Side-chain edits in a nanobody designed against OmpA/MotB

Target, OmpA/MotB from Pseudomonadota (possibly a single domain): MLKPEGRAKLDDLAGKVQGINLEVVIAVGHTDSTGAAAYNQALSVRRAEAVKAYLVSKGIESNRIYTEGKGLTQPVADNATREGRSKNRRVEVEVVGTRKN

Starting nanobody binder, numbered sequentially like the target: QVQLVESGGGLVQAGGSLRLSCAASGSSFKLILLGWYRQAPGKQREVVATSFYDGDQNYADSVKGRFTISRDNDKNTVDLQMNNLKPEDTADYYCRAILSIIGGMTNYYWGQGTQVTVSS

Folding the sequences together gives this model.
Amino acid sequence: MLKPEGRAKLDDLAGKVQGINLEVVIAVGHTDSTGAAAYNQALSVRRAEAVKAYLVSKGIESNRIYTEGKGLTQPVADNATREGRSKNRRVEVEVVGTRKN
Amino acid sequence: QVQLVESGGGLVQAGGSLRLSCAASGSSFKLILLGWYRQAPGKQREVVATSFYDGDQNYADSVKGRFTISRDNDKNTVDLQMNNLKPEDTADYYCRAILSIIGGMTNYYWGQGTQVTVSS
Repeated sequence: MLKPEGRAKLDDLAGKVQGINLEVVIAVGHTDSTGAAAYNQALSVRRAEAVKAYLVSKGIESNRIYTEGKGLTQPVADNATREGRSKNRRVEVEVVGTRKN
Repeated sequence: QVQLVESGGGLVQAGGSLRLSCAASGSSFKLILLGWYRQAPGKQREVVATSFYDGDQNYADSVKGRFTISRDNDKNTVDLQMNNLKPEDTADYYCRAILSIIGGMTNYYWGQGTQVTVSS
């Protein structure tokens, strides 16, 4: 389940979608380096799918939301620290489209 | 590295047809979106037709019934069959790709463009 601050960010993103000619929303899940690679791959997919489910509940068509997981392979912070691992446990979401005129 | 190569543009009389082709080559990737956009002189770039990873397709209203997008997943190509061309279809046509590189990140590509001129 998504935390409140994550939902607020996704609500803002869902609002932006209404103002554009949407091409695709891309959700990519990630983990820290704790645990096996196969486990982390599956977890990262589940995280991305949870974001997709939330965005669908906000009115975005499911066939416009691409999901995948990158497991532990794409860290953005130091896995040796608690703070770094927390930053690595994330879903990166991008809205791709063009402005309406 | 992934590269997009367009072909098929040219000069055609109104009422005629052209087929544009775009091939995506390079490293292993998953296809998220392939499509065609166009930009006429002095106008903003606009979507013509797109094909999504799940097979869904979208067309601009101005080309519905005249243009058909198709793709070949074995060749990683996307074609635009343009029938009953009108002078208003004159533009530079650009291939657009959004790809997930296997072992890498999502990448966004535009082709170099191919000119289509429709004379009356």

All structures and binding changes were predicted by a computational model, and none was measured.

In trial 1, with F52L/D56F in CDR2, the predicted affinity of the binder for the target rose sharply. F52 had packed on target E23 and R64, whereas the smaller L52 lay against V24 and R64. F56 rested on target N63, giving up the aspartate's hydrogen bond to that residue and its salt bridge with R64. The binder shifted, losing several hydrogen bonds, but its CDR1 gained a salt bridge from K30 to target E68 and packing from I32 and L33 onto target I26 and V24. A better fit against these nonpolar strand residues may have outweighed the polar losses. This variant became the parent, the design on which further edits were made.

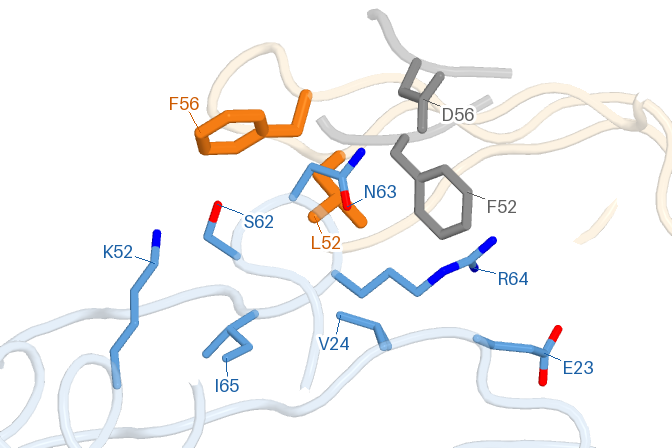
F52L/D56F near target E23, V24, N63 and R64, with old side chains gray, new ones orange and target residues blue. Here and below, any dashes link polar atoms that lie close in one sampled model; the text follows the consensus of the predictions, so the two can differ.

In trial 2, L52F/N58S was predicted to hinder binding severely. The restored phenylalanine kept target R64 but lost V24. N58 had hydrogen-bonded to target N63 and packed on R64, while the shorter serine only grazed R64. The binder moved again and gave up the CDR1 contacts gained in trial 1, which suggested that those contacts mattered. The parent was kept.

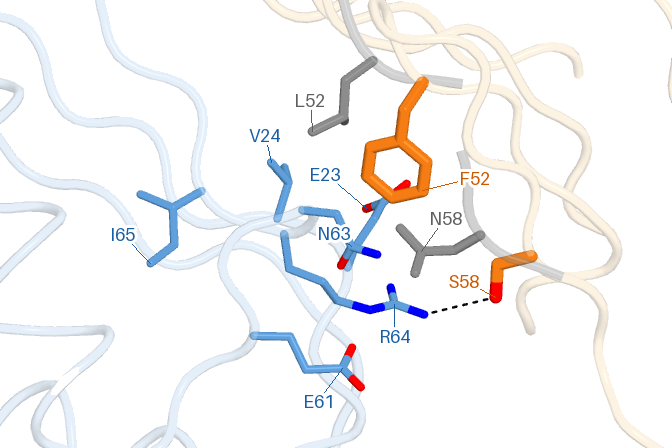
L52F/N58S with target E23, V24, N63 and R64.

The computed outcome of G104N, in trial 3, was no real change in binding. This CDR3 glycine had only brushed target E92 and E94, and the asparagine likewise only brushed E92. Binder I101 picked up packing on target I26, but the added amide found no firm partner, and the edit was not retained.

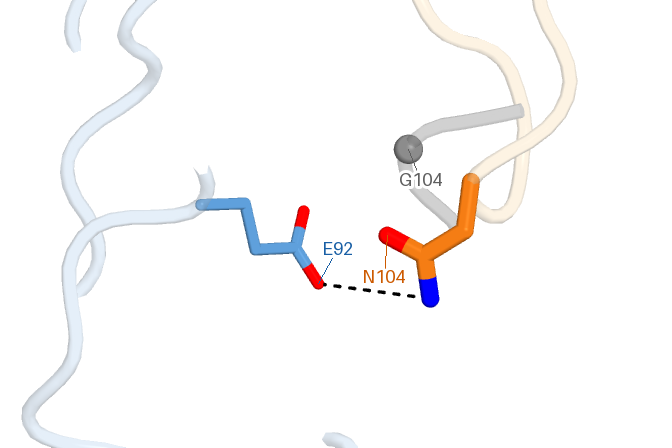
G104N beside target E92.

In trial 4, I98E appeared highly unfavorable to predicted binding when placed in the parent. I98, in CDR3, had packed on target E23 and V96, and the variant could not be placed on the target with confidence. A carboxylate here would probably face repulsion from E23 and be poorly solvated against the valine. Isoleucine was kept.

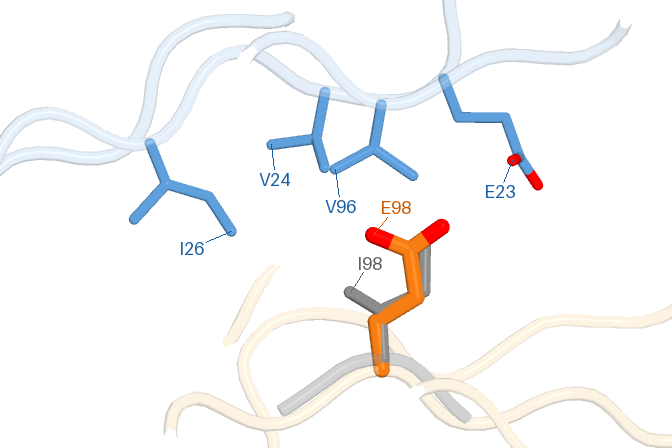
I98E laid onto the parent's pose, with target E23, V24, I26 and V96.

Bearing the I32A substitution of trial 5, the binder was predicted to bind much less strongly. I32, in CDR1, had packed on target I26 and Y66, and with alanine no reliable binding mode emerged. A methyl group was presumably too small to cover these two hydrophobic side chains. The edit was discarded.

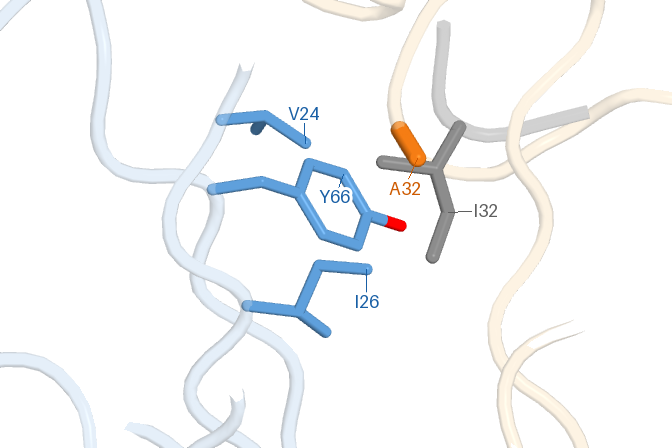
I32A with target V24, I26 and Y66.

With I102R/G103Y in trial 6, the modelled affinity rose. Both CDR3 residues had made only glancing contact with target Q74. R102 had no stable partner, but Y103 packed on target E92, and the backbone of binder Q57 gained a hydrogen bond to target N63. The tyrosine added contact surface that glycine could not offer, a plausible source of the gain, although the edits were not separated. Both were carried forward in the new parent.

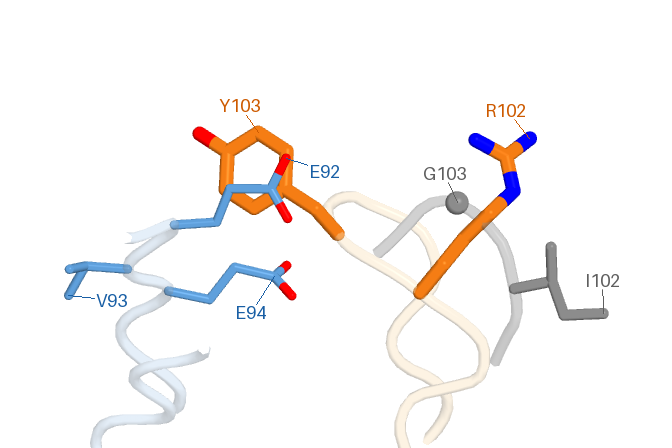
I102R/G103Y with target E92, V93 and E94, the earlier binder laid onto the variant's pose.

In trial 7, the reversion F56D was essentially binding-neutral in the model. Aspartate packed on target N63 as phenylalanine had, without recovering its original salt bridge. This loop contact apparently did not need an aromatic ring, which pointed to F52L as the likelier source of the gain in trial 1. The parent retained F56.

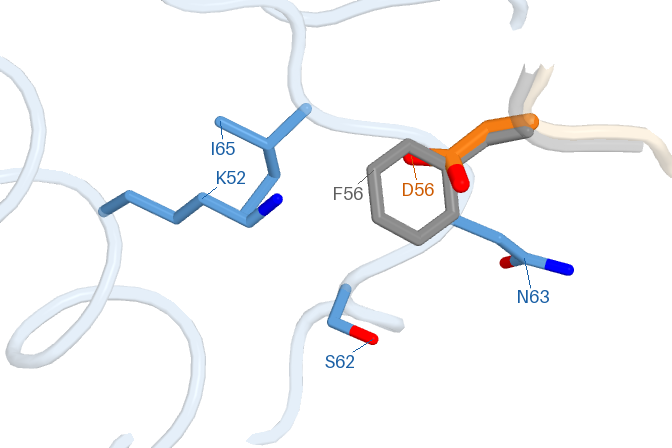
F56D with target K52, S62, N63 and I65.

The predicted outcome of N58S alone, in trial 8, was no appreciable change in binding. N58 had hydrogen-bonded to target N63 and packed on R64, and serine hydrogen-bonded to R64 instead. Either small polar residue thus seemed to suit this loop, implicating L52F in the loss in trial 2, albeit in a different parent. N58 stayed.

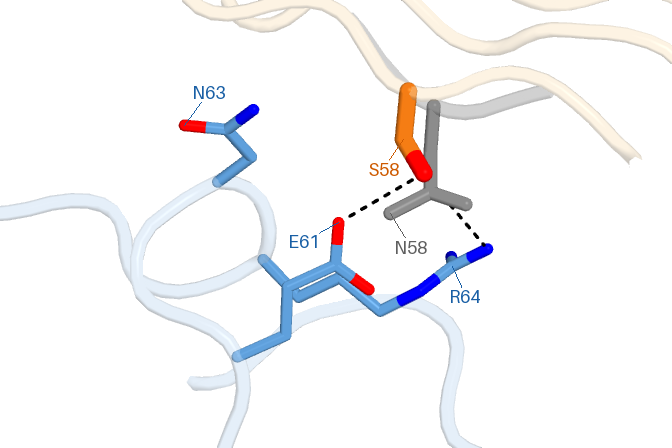
N58S with target E61, N63 and R64.

In trial 9, D54N seemed inconsequential for computed binding. Aspartate and asparagine at this CDR2 position both packed on target Y66. Their shapes are nearly the same, so the contact probably owed little to charge. The parent was unchanged.

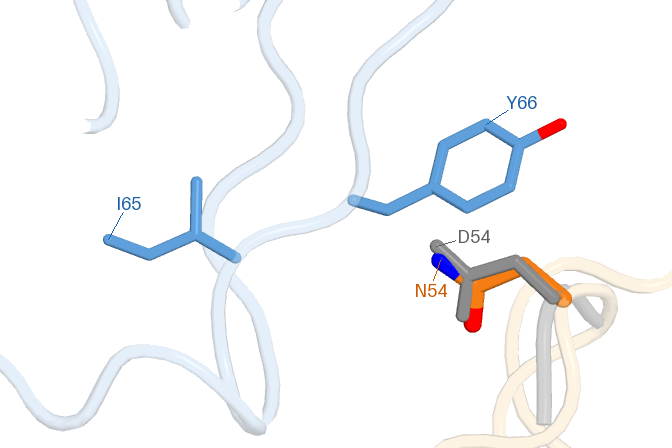
D54N with target I65 and Y66.

Bearing I32F/F56H in trial 10, the binder was expected to bind far less strongly. No dependable pose was found to replace the packing of I32 on target I26 and Y66 and of F56 on target N63. Since position 56 had tolerated aspartate and position 32 had been sensitive to alanine, the bulky ring at 32 was the likelier cause, though it was not tested alone. Neither edit was kept.

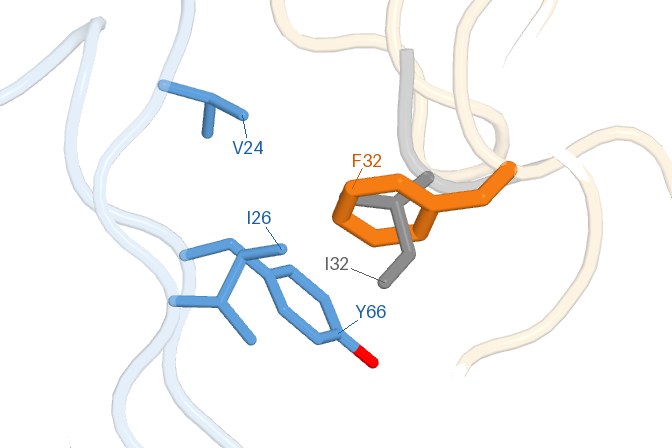
I32F with target V24, I26 and Y66.

With Y103T/T106A in trial 11, the predicted affinity fell. T103 still packed on target E92 and added a hydrogen bond to it. T106, also in CDR3, had hydrogen-bonded to target E94, and alanine did so through its backbone. The surviving contacts did not readily explain the loss, although both new side chains offered less surface. The parent was retained.

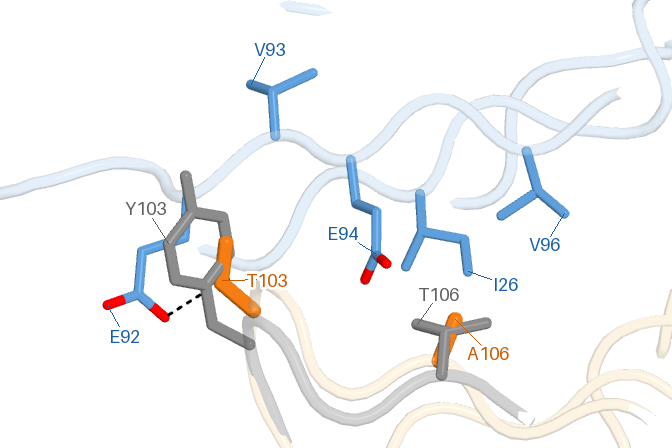
Y103T/T106A with target I26, E92, E94 and V96.

In trial 12, N58R/G104E hindered modelled binding. R58 exchanged the hydrogen bond to target N63 for one to the backbone of target L22, and it still packed on R64, bringing two positive charges close together. E104, like the glycine before it, scarcely reached target E94, but it brought an acid toward an acidic patch. Repulsion at either site could have contributed, and the pair was dropped.

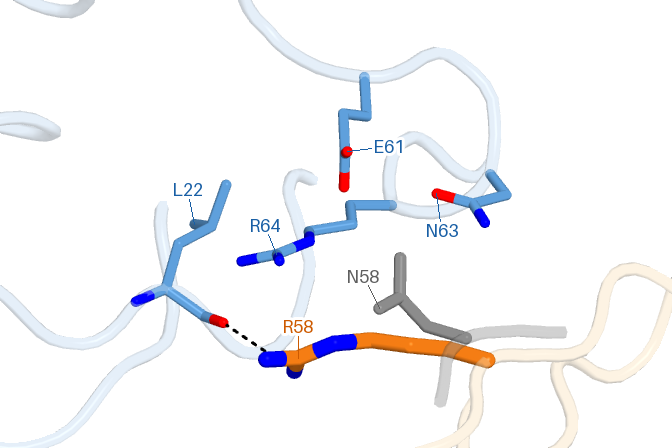
N58R with target L22, E61, N63 and R64.

The computed outcome of L52F/I98V, in trial 13, was a large loss of binding. F52 kept the leucine's contacts with target V24 and R64 and added N63. The shorter V98 held target V96 but lost E23, and framework Q44 of the binder lost its hydrogen bond to target N101. Phenylalanine at 52 again accompanied a weaker prediction, perhaps through poor fit, but reduced packing at 98 could also have been responsible. The parent stood.

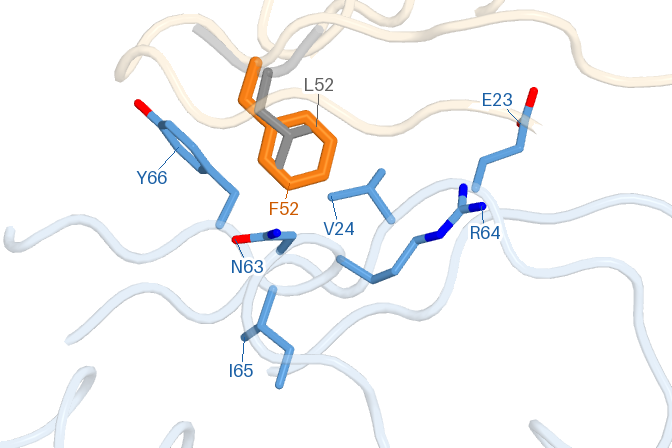
L52F with target E23, V24, N63, R64 and Y66.

In trial 14, Y53T/R96M appeared strongly unfavorable to predicted binding. Y53, in CDR2, had packed on target Y66, which threonine hardly reached. R96, in CDR3, had formed a salt bridge with target E23, which neutral methionine could not replace. Binder Y108 gained a hydrogen bond to E23, but binder L52 and D54 lost packing on target R64 and Y66, respectively. Losing either the aromatic contact or the ion pair could explain the result, and both original residues were kept.

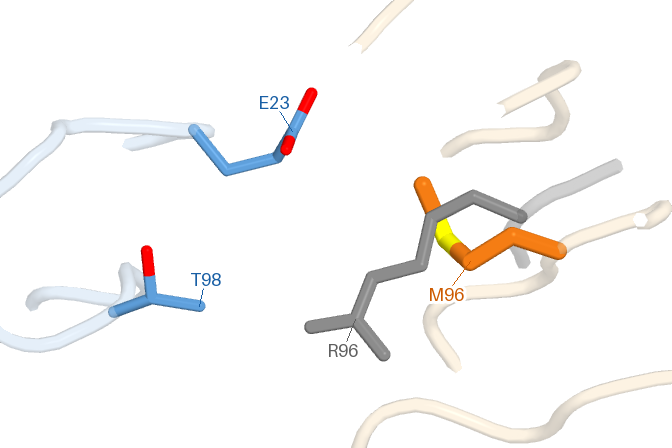
R96M with target E23 and T98.

Bearing L52I/Y103S in trial 15, the binder was predicted to bind less strongly. I52 kept target V24 and R64 and also reached Y66, while S103 packed on target E92 and hydrogen-bonded to it and to target H30. Binder D54 and Q57, however, lost their contacts with target Y66 and N63. As in trial 11, new hydrogen bonds from a small residue at 103 came with no net benefit, though the altered branching at 52 may also have disturbed CDR2. The edits were not adopted.

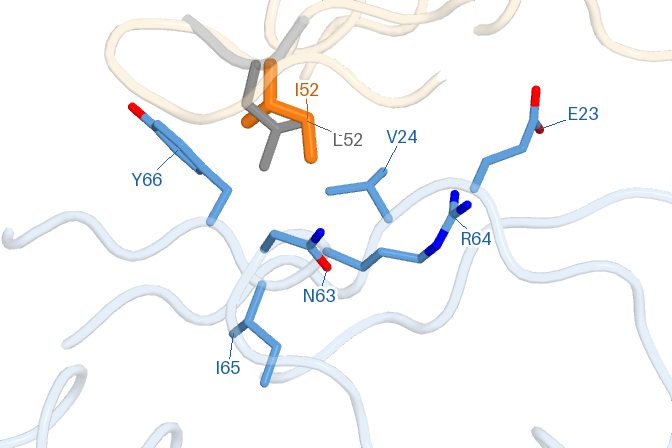
L52I with target V24, R64 and Y66.

With L52V/R96N in trial 16, the modelled affinity fell steeply. V52 packed on target Y66 in place of V24 and R64, and N96 made no lasting contact where arginine had paired with target E23. Binder D54 and Q57 again lost their contacts. This second large loss without R96 was consistent with an important salt bridge, although the shortened residue at 52 could have shared the cost. The parent was kept.

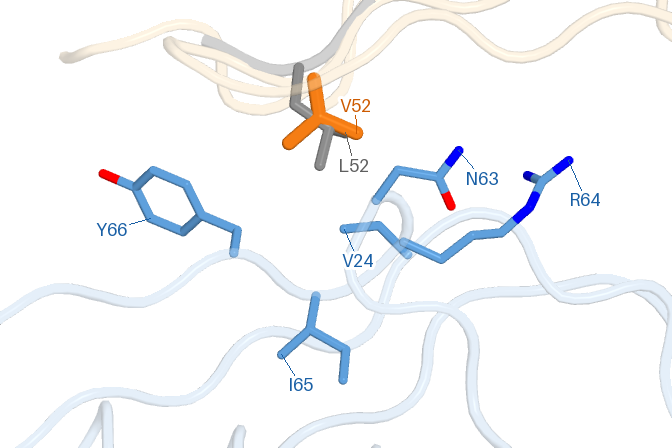
L52V with target V24, N63, R64 and Y66.

In trial 17, Y108R was predicted to help binding. In the parent, this CDR3 tyrosine had no persistent target contact. Arginine packed on target V96, and binder I98 gained packing on target V24. The long, flexible side chain probably extended the nonpolar contact, and its charge may have suited the nearby acidic residues, although no salt bridge was seen. This variant became the parent.

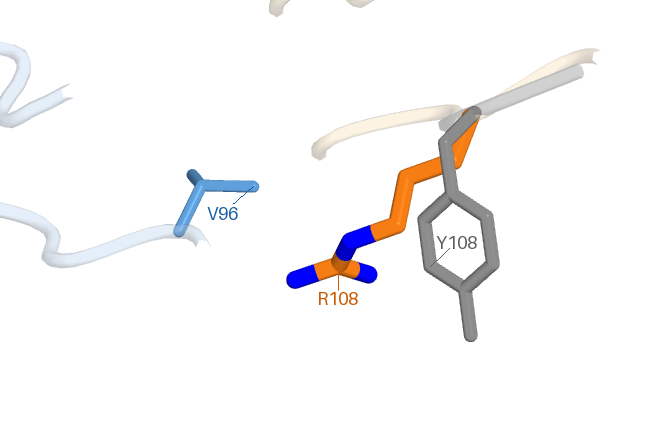
Y108R beside target V96.

The predicted outcome of I98F/G104N, in trial 18, was a large loss of binding. F98 kept target V96 but moved from E23 and V24 toward I26 and E94. N104 lost the backbone hydrogen bond that glycine made to target E94 in this parent. Binder R108 gained a salt bridge with E94, but binder Y103 left target E92 and Q57 lost its bond to N63. The neutral result of G104N in trial 3 cast suspicion on the larger ring at 98, though the glycine had since acquired a role. Neither edit was retained.

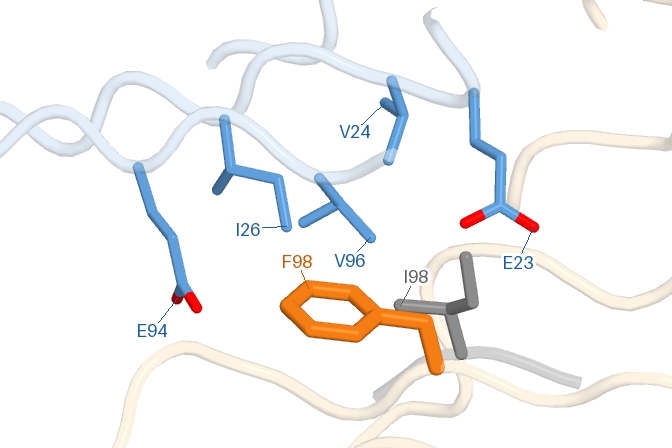
I98F with target E23, V24, I26, E94 and V96.

The best design overall was that of trial 17, carrying F52L/D56F/I102R/G103Y/Y108R. Its interface was modelled with confidence, and it was predicted to bind far better than the starting design.

Final sequence: QVQLVESGGGLVQAGGSLRLSCAASGSSFKLILLGWYRQAPGKQREVVATSLYDGFQNYADSVKGRFTISRDNDKNTVDLQMNNLKPEDTADYYCRAILSIRYGMTNRYWGQGTQVTVSS

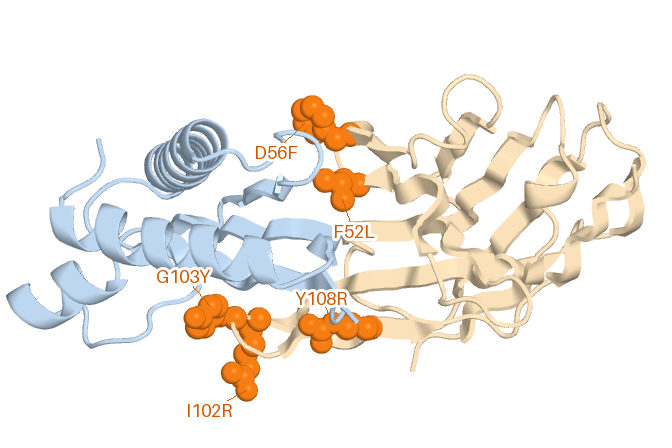
The final complex, with the target pale blue, the binder pale orange and side chains that differ from the start as orange spheres.

Overall, the predictions favored medium-sized aliphatic side chains against the target's strands: binder I32 on I26 and Y66, L52 on V24, R64 and Y66, and I98 on E23, V24 and V96. Every variant that replaced one of these three fared worse, whether the substitute was smaller, aromatic, differently branched or charged, although only I32A and I98E were tested alone. Around this core, the model favored arginine at binder position 96 to pair with target E23, tyrosines at 53 and 103 to pack on target Y66 and E92, and arginine at 108 against target V96, with only the last isolated by a single edit. Binder positions 54, 56 and 58 tolerated the small polar substitutions tried singly. The predictions argued against shrinking or enlarging the core residues, trading broad packing for small hydrogen-bonding groups, and placing like charges beside target E23 or, less certainly, R64 and E94.